# Sequence Edits in a Minibinder against Ribosomal Protein S18-alanine N-acetyltransferase

The target was ribosomal protein S18-alanine N-acetyltransferase from Eubacteriales.

Target sequence: MFAVREIQEGQLEEMAELEQVVFRDPWSLRSLEETFAQDQTLILGAWEEERLVGYLILYHVLEEGEIARIASAPGVRRKGVGSHLFSGLEERCKKKGIQRLLLEVREGNEPARCFYRRQGFQEDGKRRGFYREPAEDAVLMSKDLPVRSAPDHNGK

Starting binder sequence: MKSEKYLLFEPNDDGSATLKFKLAGKSESISEPERKAQKKWVLILRRLRKKLPNYRTKYKPNRLEMIFHPSVDPEEIEKIVEKIINQ

Co-folded model of the target and the binder:
Amino acid sequence: MFAVREIQEGQLEEMAELEQVVFRDPWSLRSLEETFAQDQTLILGAWEEERLVGYLILYHVLEEGEIARIASAPGVRRKGVGSHLFSGLEERCKKKGIQRLLLEVREGNEPARCFYRRQGFQEDGKRRGFYREPAEDAVLMSKDLPVRSAPDHNGK
Amino acid sequence: MKSEKYLLFEPNDDGSATLKFKLAGKSESISEPERKAQKKWVLILRRLRKKLPNYRTKYKPNRLEMIFHPSVDPEEIEKIVEKIINQ
């Protein structure tokens, strides 16, 4: 099964290697380092034993989180890595007070759209011409997260 | 658009426009005026995403930027922002 933990600085090179495998236009190690250093970033990894097999990058401010990047190794994509990453993300979002997740996906990427709907996202609309090479519309999706209900009131 | 301590709107040379929201730094606390301003930001972000979705978001250490495609009319951005700020 997959362990989900926050990425640490020493694991960014492994993320960069996975970027090269997963994306046609991978982020560089320098870009990952700059992203890691930002206070409003949450980066989760998924491990099969000691091998990084997936990750997710969330930018968040206030009550909003935007999923900027999600990746899984080719050999494990249909084995639940994405579901484990989202489960770990939502747990941490509750603690941080993030109430809504946002993402964009290529209109033609039906498998991803199906997956996100199973994760509880709804489609909100489209951004025309958002993606390049090839040009393609983005479908905008969002998921409302449960509000933390009760633990502390007025500071006492 | 009215000037706000936490909000700047800038046209760019390439025809795009950037709306910037100033974030608190690594402070351990945020003042109540800052917290109230940030609540209006959430409303602005959600409304702009719904009405004028053709933008990219860029996160910087002390600010959030929405960078609108040149096809988006800057007056529409300002209209939405001012309506929420003035509520």

All structures and binding comparisons below were computed with a structure prediction model; none was measured at the bench.

## 1. Arg35Tyr

Arg35 sat in helix 1 of the binder and made no lasting contact with the target. The edit exchanged its long, charged side chain for an aromatic one.

Of the two, the current lead and the Arg35Tyr variant, the better predicted binder of the target was neither, and the lead was kept. In the model, Tyr35 rested against target Leu62, and binder Trp41 gained packing against target Val61. These added apolar contacts probably lay too near the rim of the interface to matter much.

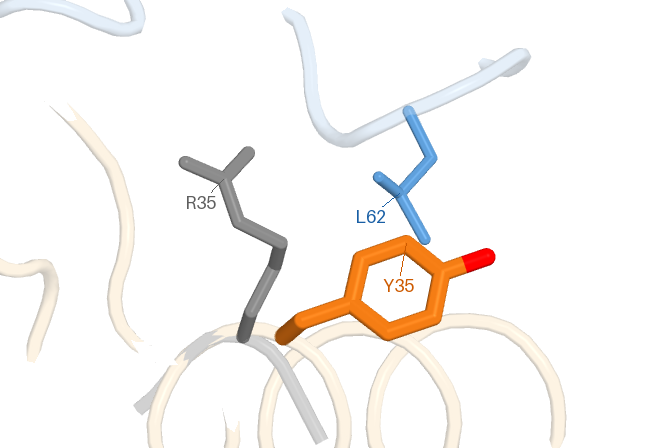
Close-up of Arg35Tyr with target Leu62, the old side chain in gray, the new one in orange and the target in blue. In every panel, a dashed line is a polar contact in that particular model; the text follows the consensus of the predictions, so the two can differ.

## 2. Lys39Asp/Lys60Asn

Two lysines were replaced together. Lys39, in helix 1, had no steady partner on the target. Lys60, in strand 3, formed a hydrogen bond through its backbone to target Gln40. The first edit reversed a charge; the second removed one.

After Lys39Asp/Lys60Asn, the binder was predicted to bind more loosely, so the current lead stayed in place. No reliable pose was obtained for the variant, so its contacts could not be read. One plausible cause is the new negative charge at position 39, which would face the acidic target residues Glu63 and Glu64. The pair was tested only jointly, however, and the loss could not be assigned to either edit.

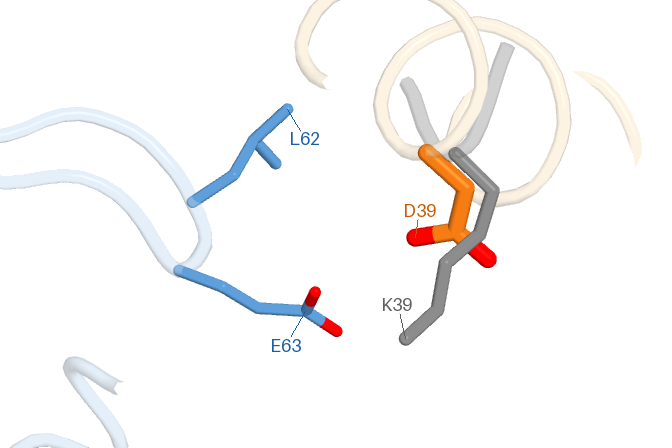
Close-up of Lys39Asp, with the variant laid onto the earlier design's pose and target Leu62 and Glu63 drawn.

## 3. Lys60Leu

Position 60 was then edited alone. Lys60 still offered its backbone hydrogen bond to target Gln40, and the edit put an apolar side chain in place of the charged one.

The likely effect of Lys60Leu was that binding became neither stronger nor weaker, and the current lead was retained. The backbone hydrogen bond was modelled to target Gln38 instead of Gln40. Since the contact came from the backbone in both cases, the identity of the side chain probably counted for little.

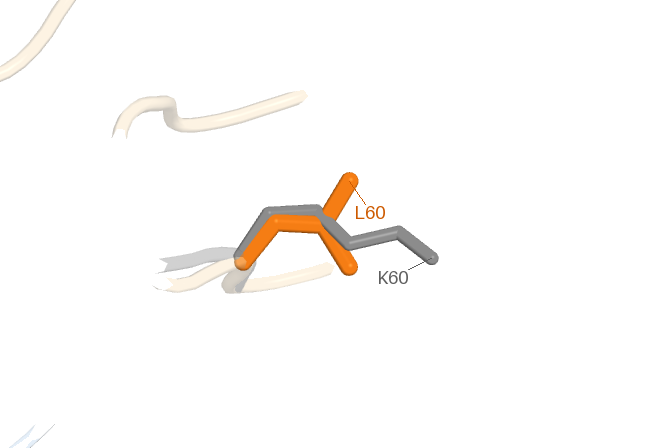
Close-up of Lys60Leu, with the old binder laid onto the new pose and no target residue close enough to be drawn.

## 4. Tyr55Val

Tyr55, in strand 3, packed on target Arg127 and also hydrogen-bonded to it. Valine is smaller, has no aromatic ring and carries no polar group on its side chain.

Tyr55Val in the binder was predicted to weaken binding to the target, and the current lead was unchanged. The variant gave no trustworthy pose. The likely reason is that valine could supply neither the side chain hydrogen bonding nor the broad aromatic surface that tyrosine had offered to Arg127.

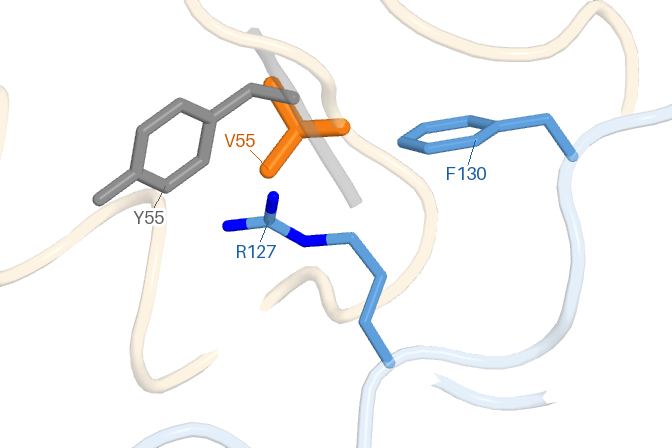
Close-up of Tyr55Val with target Arg127 and Phe130.

## 5. Lys60Arg

Position 60 was edited again, this time with the positive charge preserved. As before, the lysine of the current lead reached target Gln40 through a backbone hydrogen bond.

The Lys60Arg variant was set against the current lead, and its predicted binding to the target was indistinguishable; the lead remained. Arg60 made only marginal contact with target Gln38 and Gln40. Together with Lys60Leu, this suggests that neither charge nor size at this position had much influence.

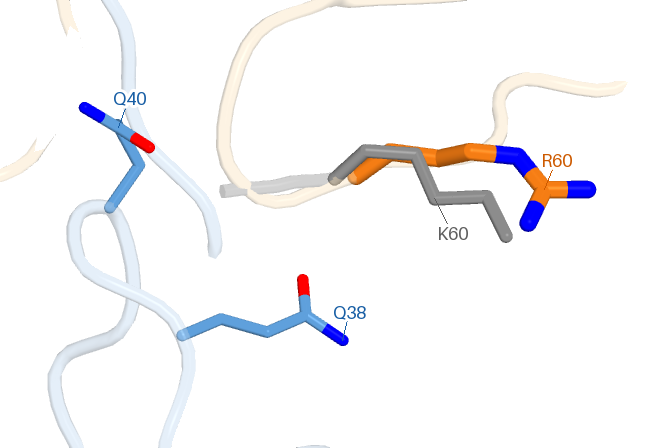
Close-up of Lys60Arg with target Gln38 and Gln40.

## 6. Arg46Glu

Arg46, in helix 1, packed on target Glu64 and formed a salt bridge with it, while also lying close to the like-charged target Arg100. The edit reversed the charge.

Of the two, the current lead and the Arg46Glu variant, the better predicted binder was the current lead, which was kept. No dependable pose emerged for the variant. Glutamate would probably be repelled by Glu64, and any attraction to Arg100 evidently did not make up for the lost salt bridge.

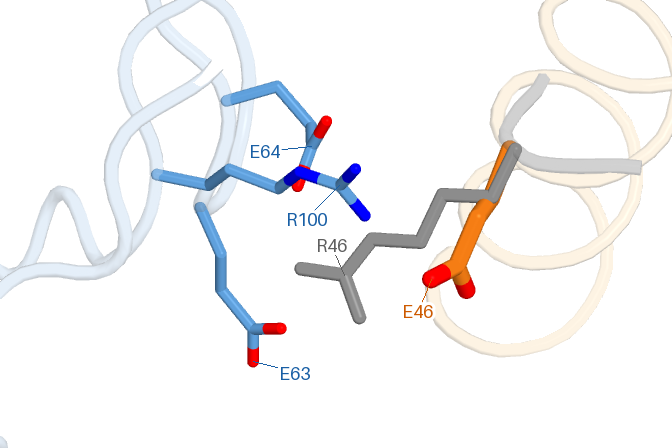
Close-up of Arg46Glu, with the variant laid onto the earlier design's pose and target Glu63, Glu64 and Arg100 drawn.

## 7. His69Asp

His69 lay in a binder loop and had no lasting contact with the target. The edit introduced a negative charge there.

After His69Asp, the binder was predicted to bind tighter, and the variant became the current lead. Asp69 itself made no steady contact either. Elsewhere, binder Val42 gained packing on target Glu63, and binder Tyr59 gained packing on target Val61. These small changes accompanied the improvement, but the contacts do not explain how position 69 brought it about.

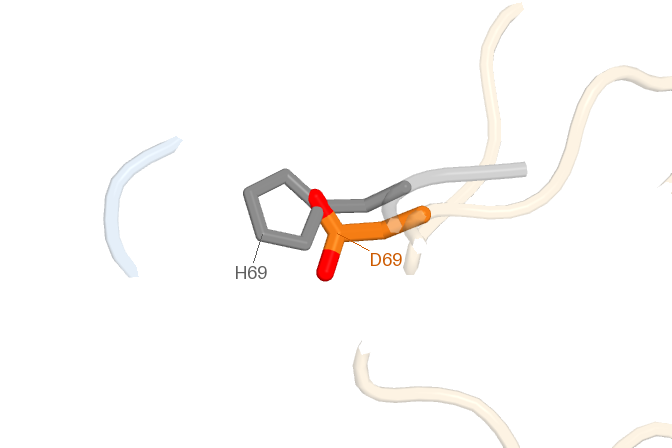
Close-up of His69Asp, with no target residue close enough to be drawn.

## 8. Arg49Ala

Arg49, in helix 1, had several roles. It formed a salt bridge with target Asp124, packed on target Leu102 and Leu140, and used its side chain to hydrogen-bond to the backbone of target Met141. It also lay near the like-charged Arg100 and Arg127. Alanine removed nearly all of that side chain.

The likely effect of Arg49Ala was that binding became much weaker, and the current lead stood. The model gave no usable pose. Alanine has neither the charge to pair with Asp124 nor the length to cover the two leucines, which probably accounts for the large loss.

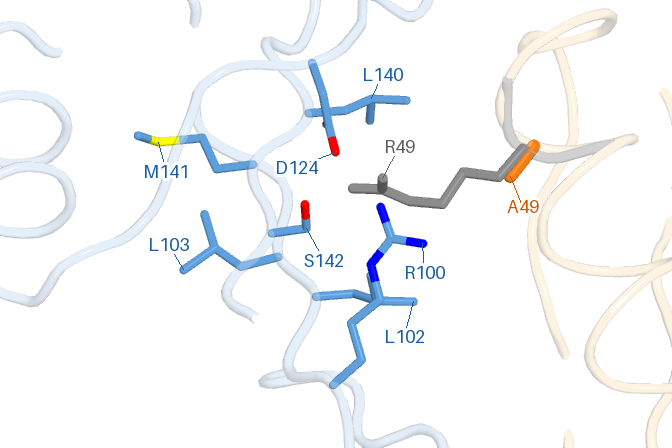
Close-up of Arg49Ala, with the variant laid onto the earlier design's pose and target Arg100, Leu102, Leu103, Asp124, Leu140, Met141 and Ser142 drawn.

## 9. Asn54Ser/Tyr59Ser

Both edits introduced serine. Asn54, in a loop, hydrogen-bonded through its side chain to the backbone of target Arg128. Tyr59, in strand 3, packed on target Tyr59 and Val61 and hydrogen-bonded to target Glu66.

Asn54Ser/Tyr59Ser in the binder was predicted to weaken binding to the target severely, and the current lead was retained. No reliable pose was available. Loss of the aromatic surface at position 59 is a likely contributor, since serine is far too small to replace it, but the share owed to each edit remained unknown.

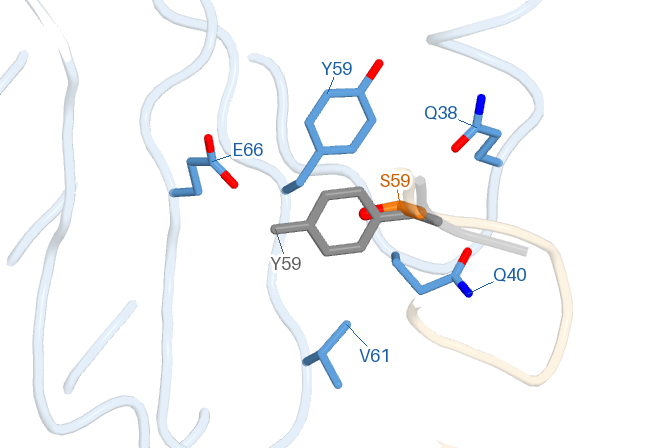
Close-up of Tyr59Ser, with the variant laid onto the earlier design's pose and target Gln38, Gln40, Tyr59, Val61 and Glu66 drawn.

## 10. Val42Ile/Pro53Leu

Val42, in helix 1, packed on target Leu62 and Glu63. Pro53, in a loop, formed a backbone hydrogen bond to target Arg127. Both were exchanged for other apolar residues.

The Val42Ile/Pro53Leu variant was set against the current lead, and its predicted binding to the target was superior; it became the new lead. Ile42 packed on target Val61, Leu62 and Glu64, while Leu53 kept the backbone hydrogen bond. The pose also shifted: binder Gln38 gained packing on Val61, Leu52 on Gly125, and Tyr59 a backbone hydrogen bond to target Gln38. Packing by Leu23 and Tyr59 on Val61, and by Arg46 on Glu64, was lost. The larger isoleucine may have filled the apolar patch better, but the two edits were not separated.

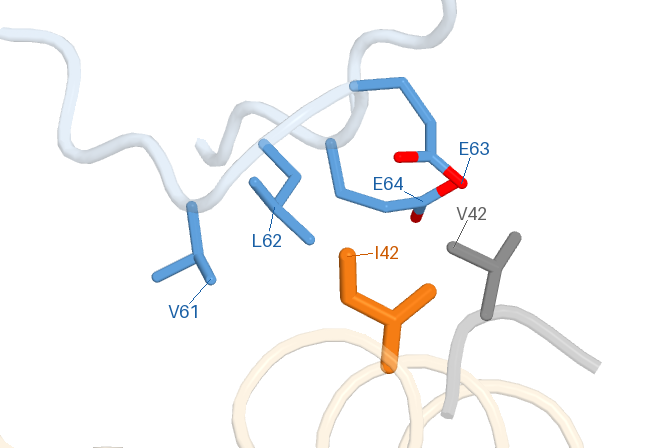
Close-up of Val42Ile with target Val61, Leu62, Glu63 and Glu64.

## 11. Arg49Thr/Tyr55Glu

Two positions seen earlier were edited together. Arg49 still joined Asp124, Leu102, Leu140 and the Met141 backbone of the target. Tyr55 packed on target Arg127 and hydrogen-bonded to it through both side chain and backbone.

Of the two, the current lead and the Arg49Thr/Tyr55Glu variant, the better predicted binder was the current lead, by a wide margin, and it was kept. No dependable pose was found. Threonine is short and uncharged, so it probably failed as alanine had. The effect of glutamate at position 55 could not be isolated, although its potential attraction to Arg127 did not rescue the pair.

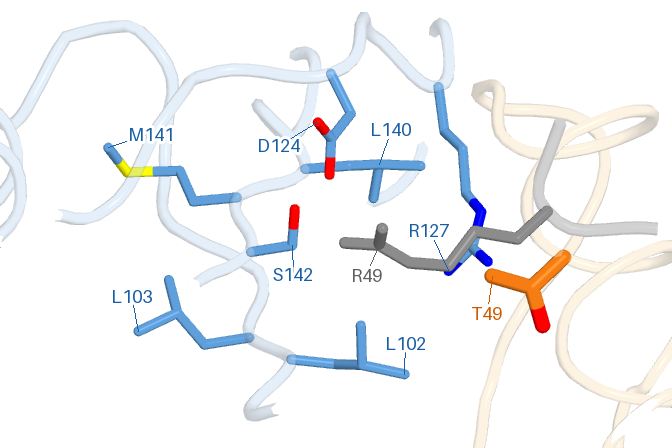
Close-up of Arg49Thr, with the variant laid onto the earlier design's pose and target Leu102, Leu103, Asp124, Arg127, Leu140, Met141 and Ser142 drawn.

## 12. Ala24Ser

Ala24 lay in a loop without steady contact to the target. The edit added a small polar group.

After Ala24Ser, the binder was predicted to bind as before, and the current lead did not change. Ser24 made no lasting contact either, which fits a position away from the working interface.

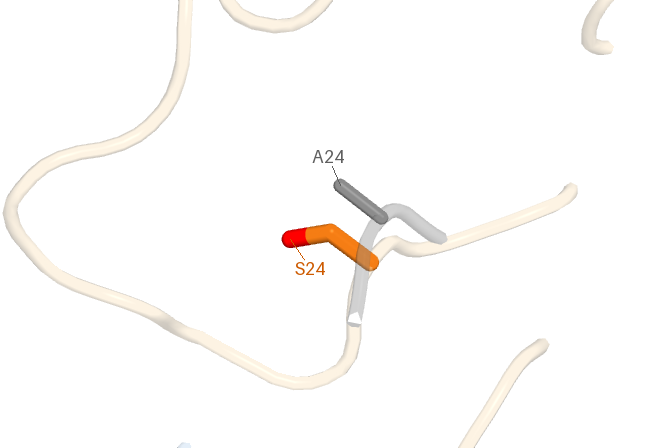
Close-up of Ala24Ser, with no target residue close enough to be drawn.

## 13. Gln38Leu

Binder Gln38, in helix 1, packed on target Val61 and Leu62. The edit replaced its polar side chain with an apolar one of similar size.

The likely effect of Gln38Leu was that binding became stronger, and the variant was carried forward as the current lead. Leu38 packed on the same two residues. Binder Thr57 gained a hydrogen bond to target Glu66, Pro61 packed on target Gln38, and Leu64 packed on target Val61. An apolar side chain probably suited the apolar Val61 and Leu62 better than a polar one.

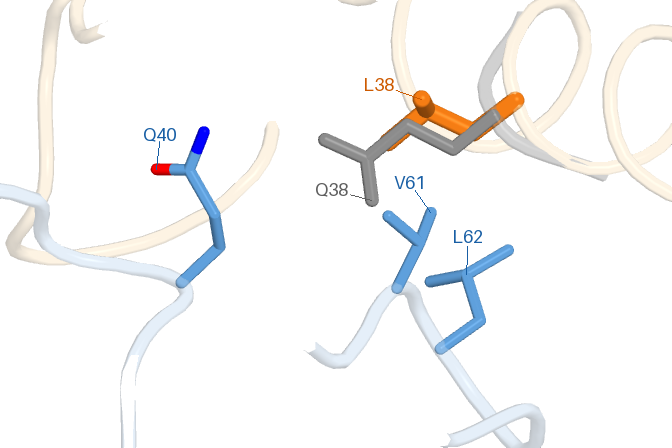
Close-up of Gln38Leu with target Gln40, Val61 and Leu62.

## 14. Gly25Ser

Gly25 was a loop residue with no steady target contact. Serine added a small polar side chain.

Gly25Ser in the binder was predicted to leave binding to the target as it was, and the current lead was kept. Ser25 touched nothing consistently. A salt bridge between binder Asp69 and target Arg132 disappeared from the model without a predicted penalty, which suggests that it contributed little.

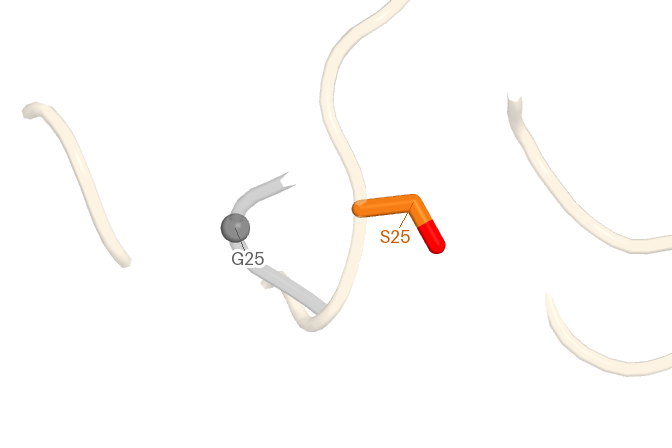
Close-up of Gly25Ser, with the old binder laid onto the new pose and no target residue close enough to be drawn.

## 15. Arg35Ile

Position 35 was edited once more. In the current lead, Arg35 only grazed target Leu62, and the edit made the side chain apolar.

The Arg35Ile variant was set against the current lead, and its predicted binding to the target was indistinguishable; the lead was retained. Ile35 made the same fleeting contact with Leu62. As with tyrosine, the nature of the side chain here seemed to matter little.

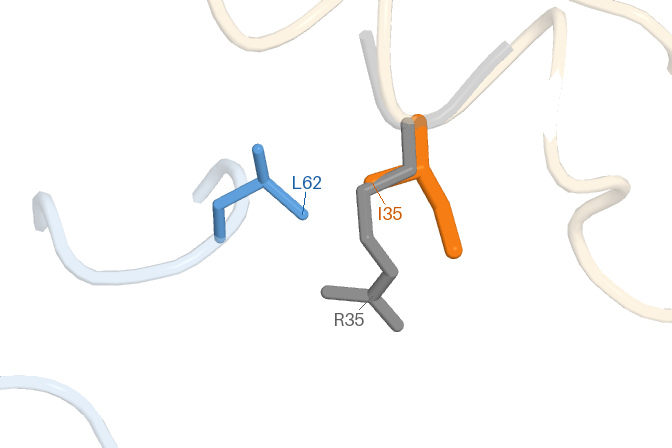
Close-up of Arg35Ile with target Leu62.

## Final design

The overall best was the Gln38Leu variant, which also carried His69Asp and Val42Ile/Pro53Leu. It was predicted to bind far better than the starting design.

Final binder sequence: MKSEKYLLFEPNDDGSATLKFKLAGKSESISEPERKALKKWILILRRLRKKLLNYRTKYKPNRLEMIFDPSVDPEEIEKIVEKIINQ

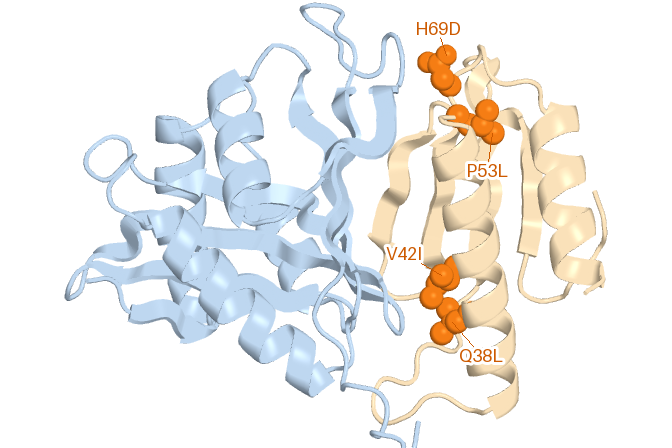
The whole final complex, with the target in pale blue, the binder in pale orange and the side chains that differ from the start as orange spheres.

## What this target wants from a binder

The predictions favor a helix that presents apolar side chains to target Val61 and Leu62. Leucine at binder position 38 was preferred to glutamine, and isoleucine at position 42 fits the same pattern, though it was tested only together with Pro53Leu.

Beside this patch, the predictions favor positive charge. Arg46 faces target Glu63 and Glu64, and glutamate there was unfavorable. Arg49 appears most demanding: it needs length and charge to reach Asp124, Leu102, Leu140 and the Met141 backbone. Alanine was predicted to be very costly, as was threonine in a paired variant.

On strand 3, tyrosine at position 55 is favored for contacting target Arg127, and valine was a poor substitute. Tyr59 and Asn54 probably also deserve protection, but they were edited only together. Aspartate at position 69 was favored for reasons the contacts leave unclear.

Positions 24, 25 and 35 tolerated the edits tried, as did position 60 with leucine or arginine. The predictions advise against placing negative charge near Glu63 and Glu64, and against shortening the side chains that hold Asp124 and Arg127.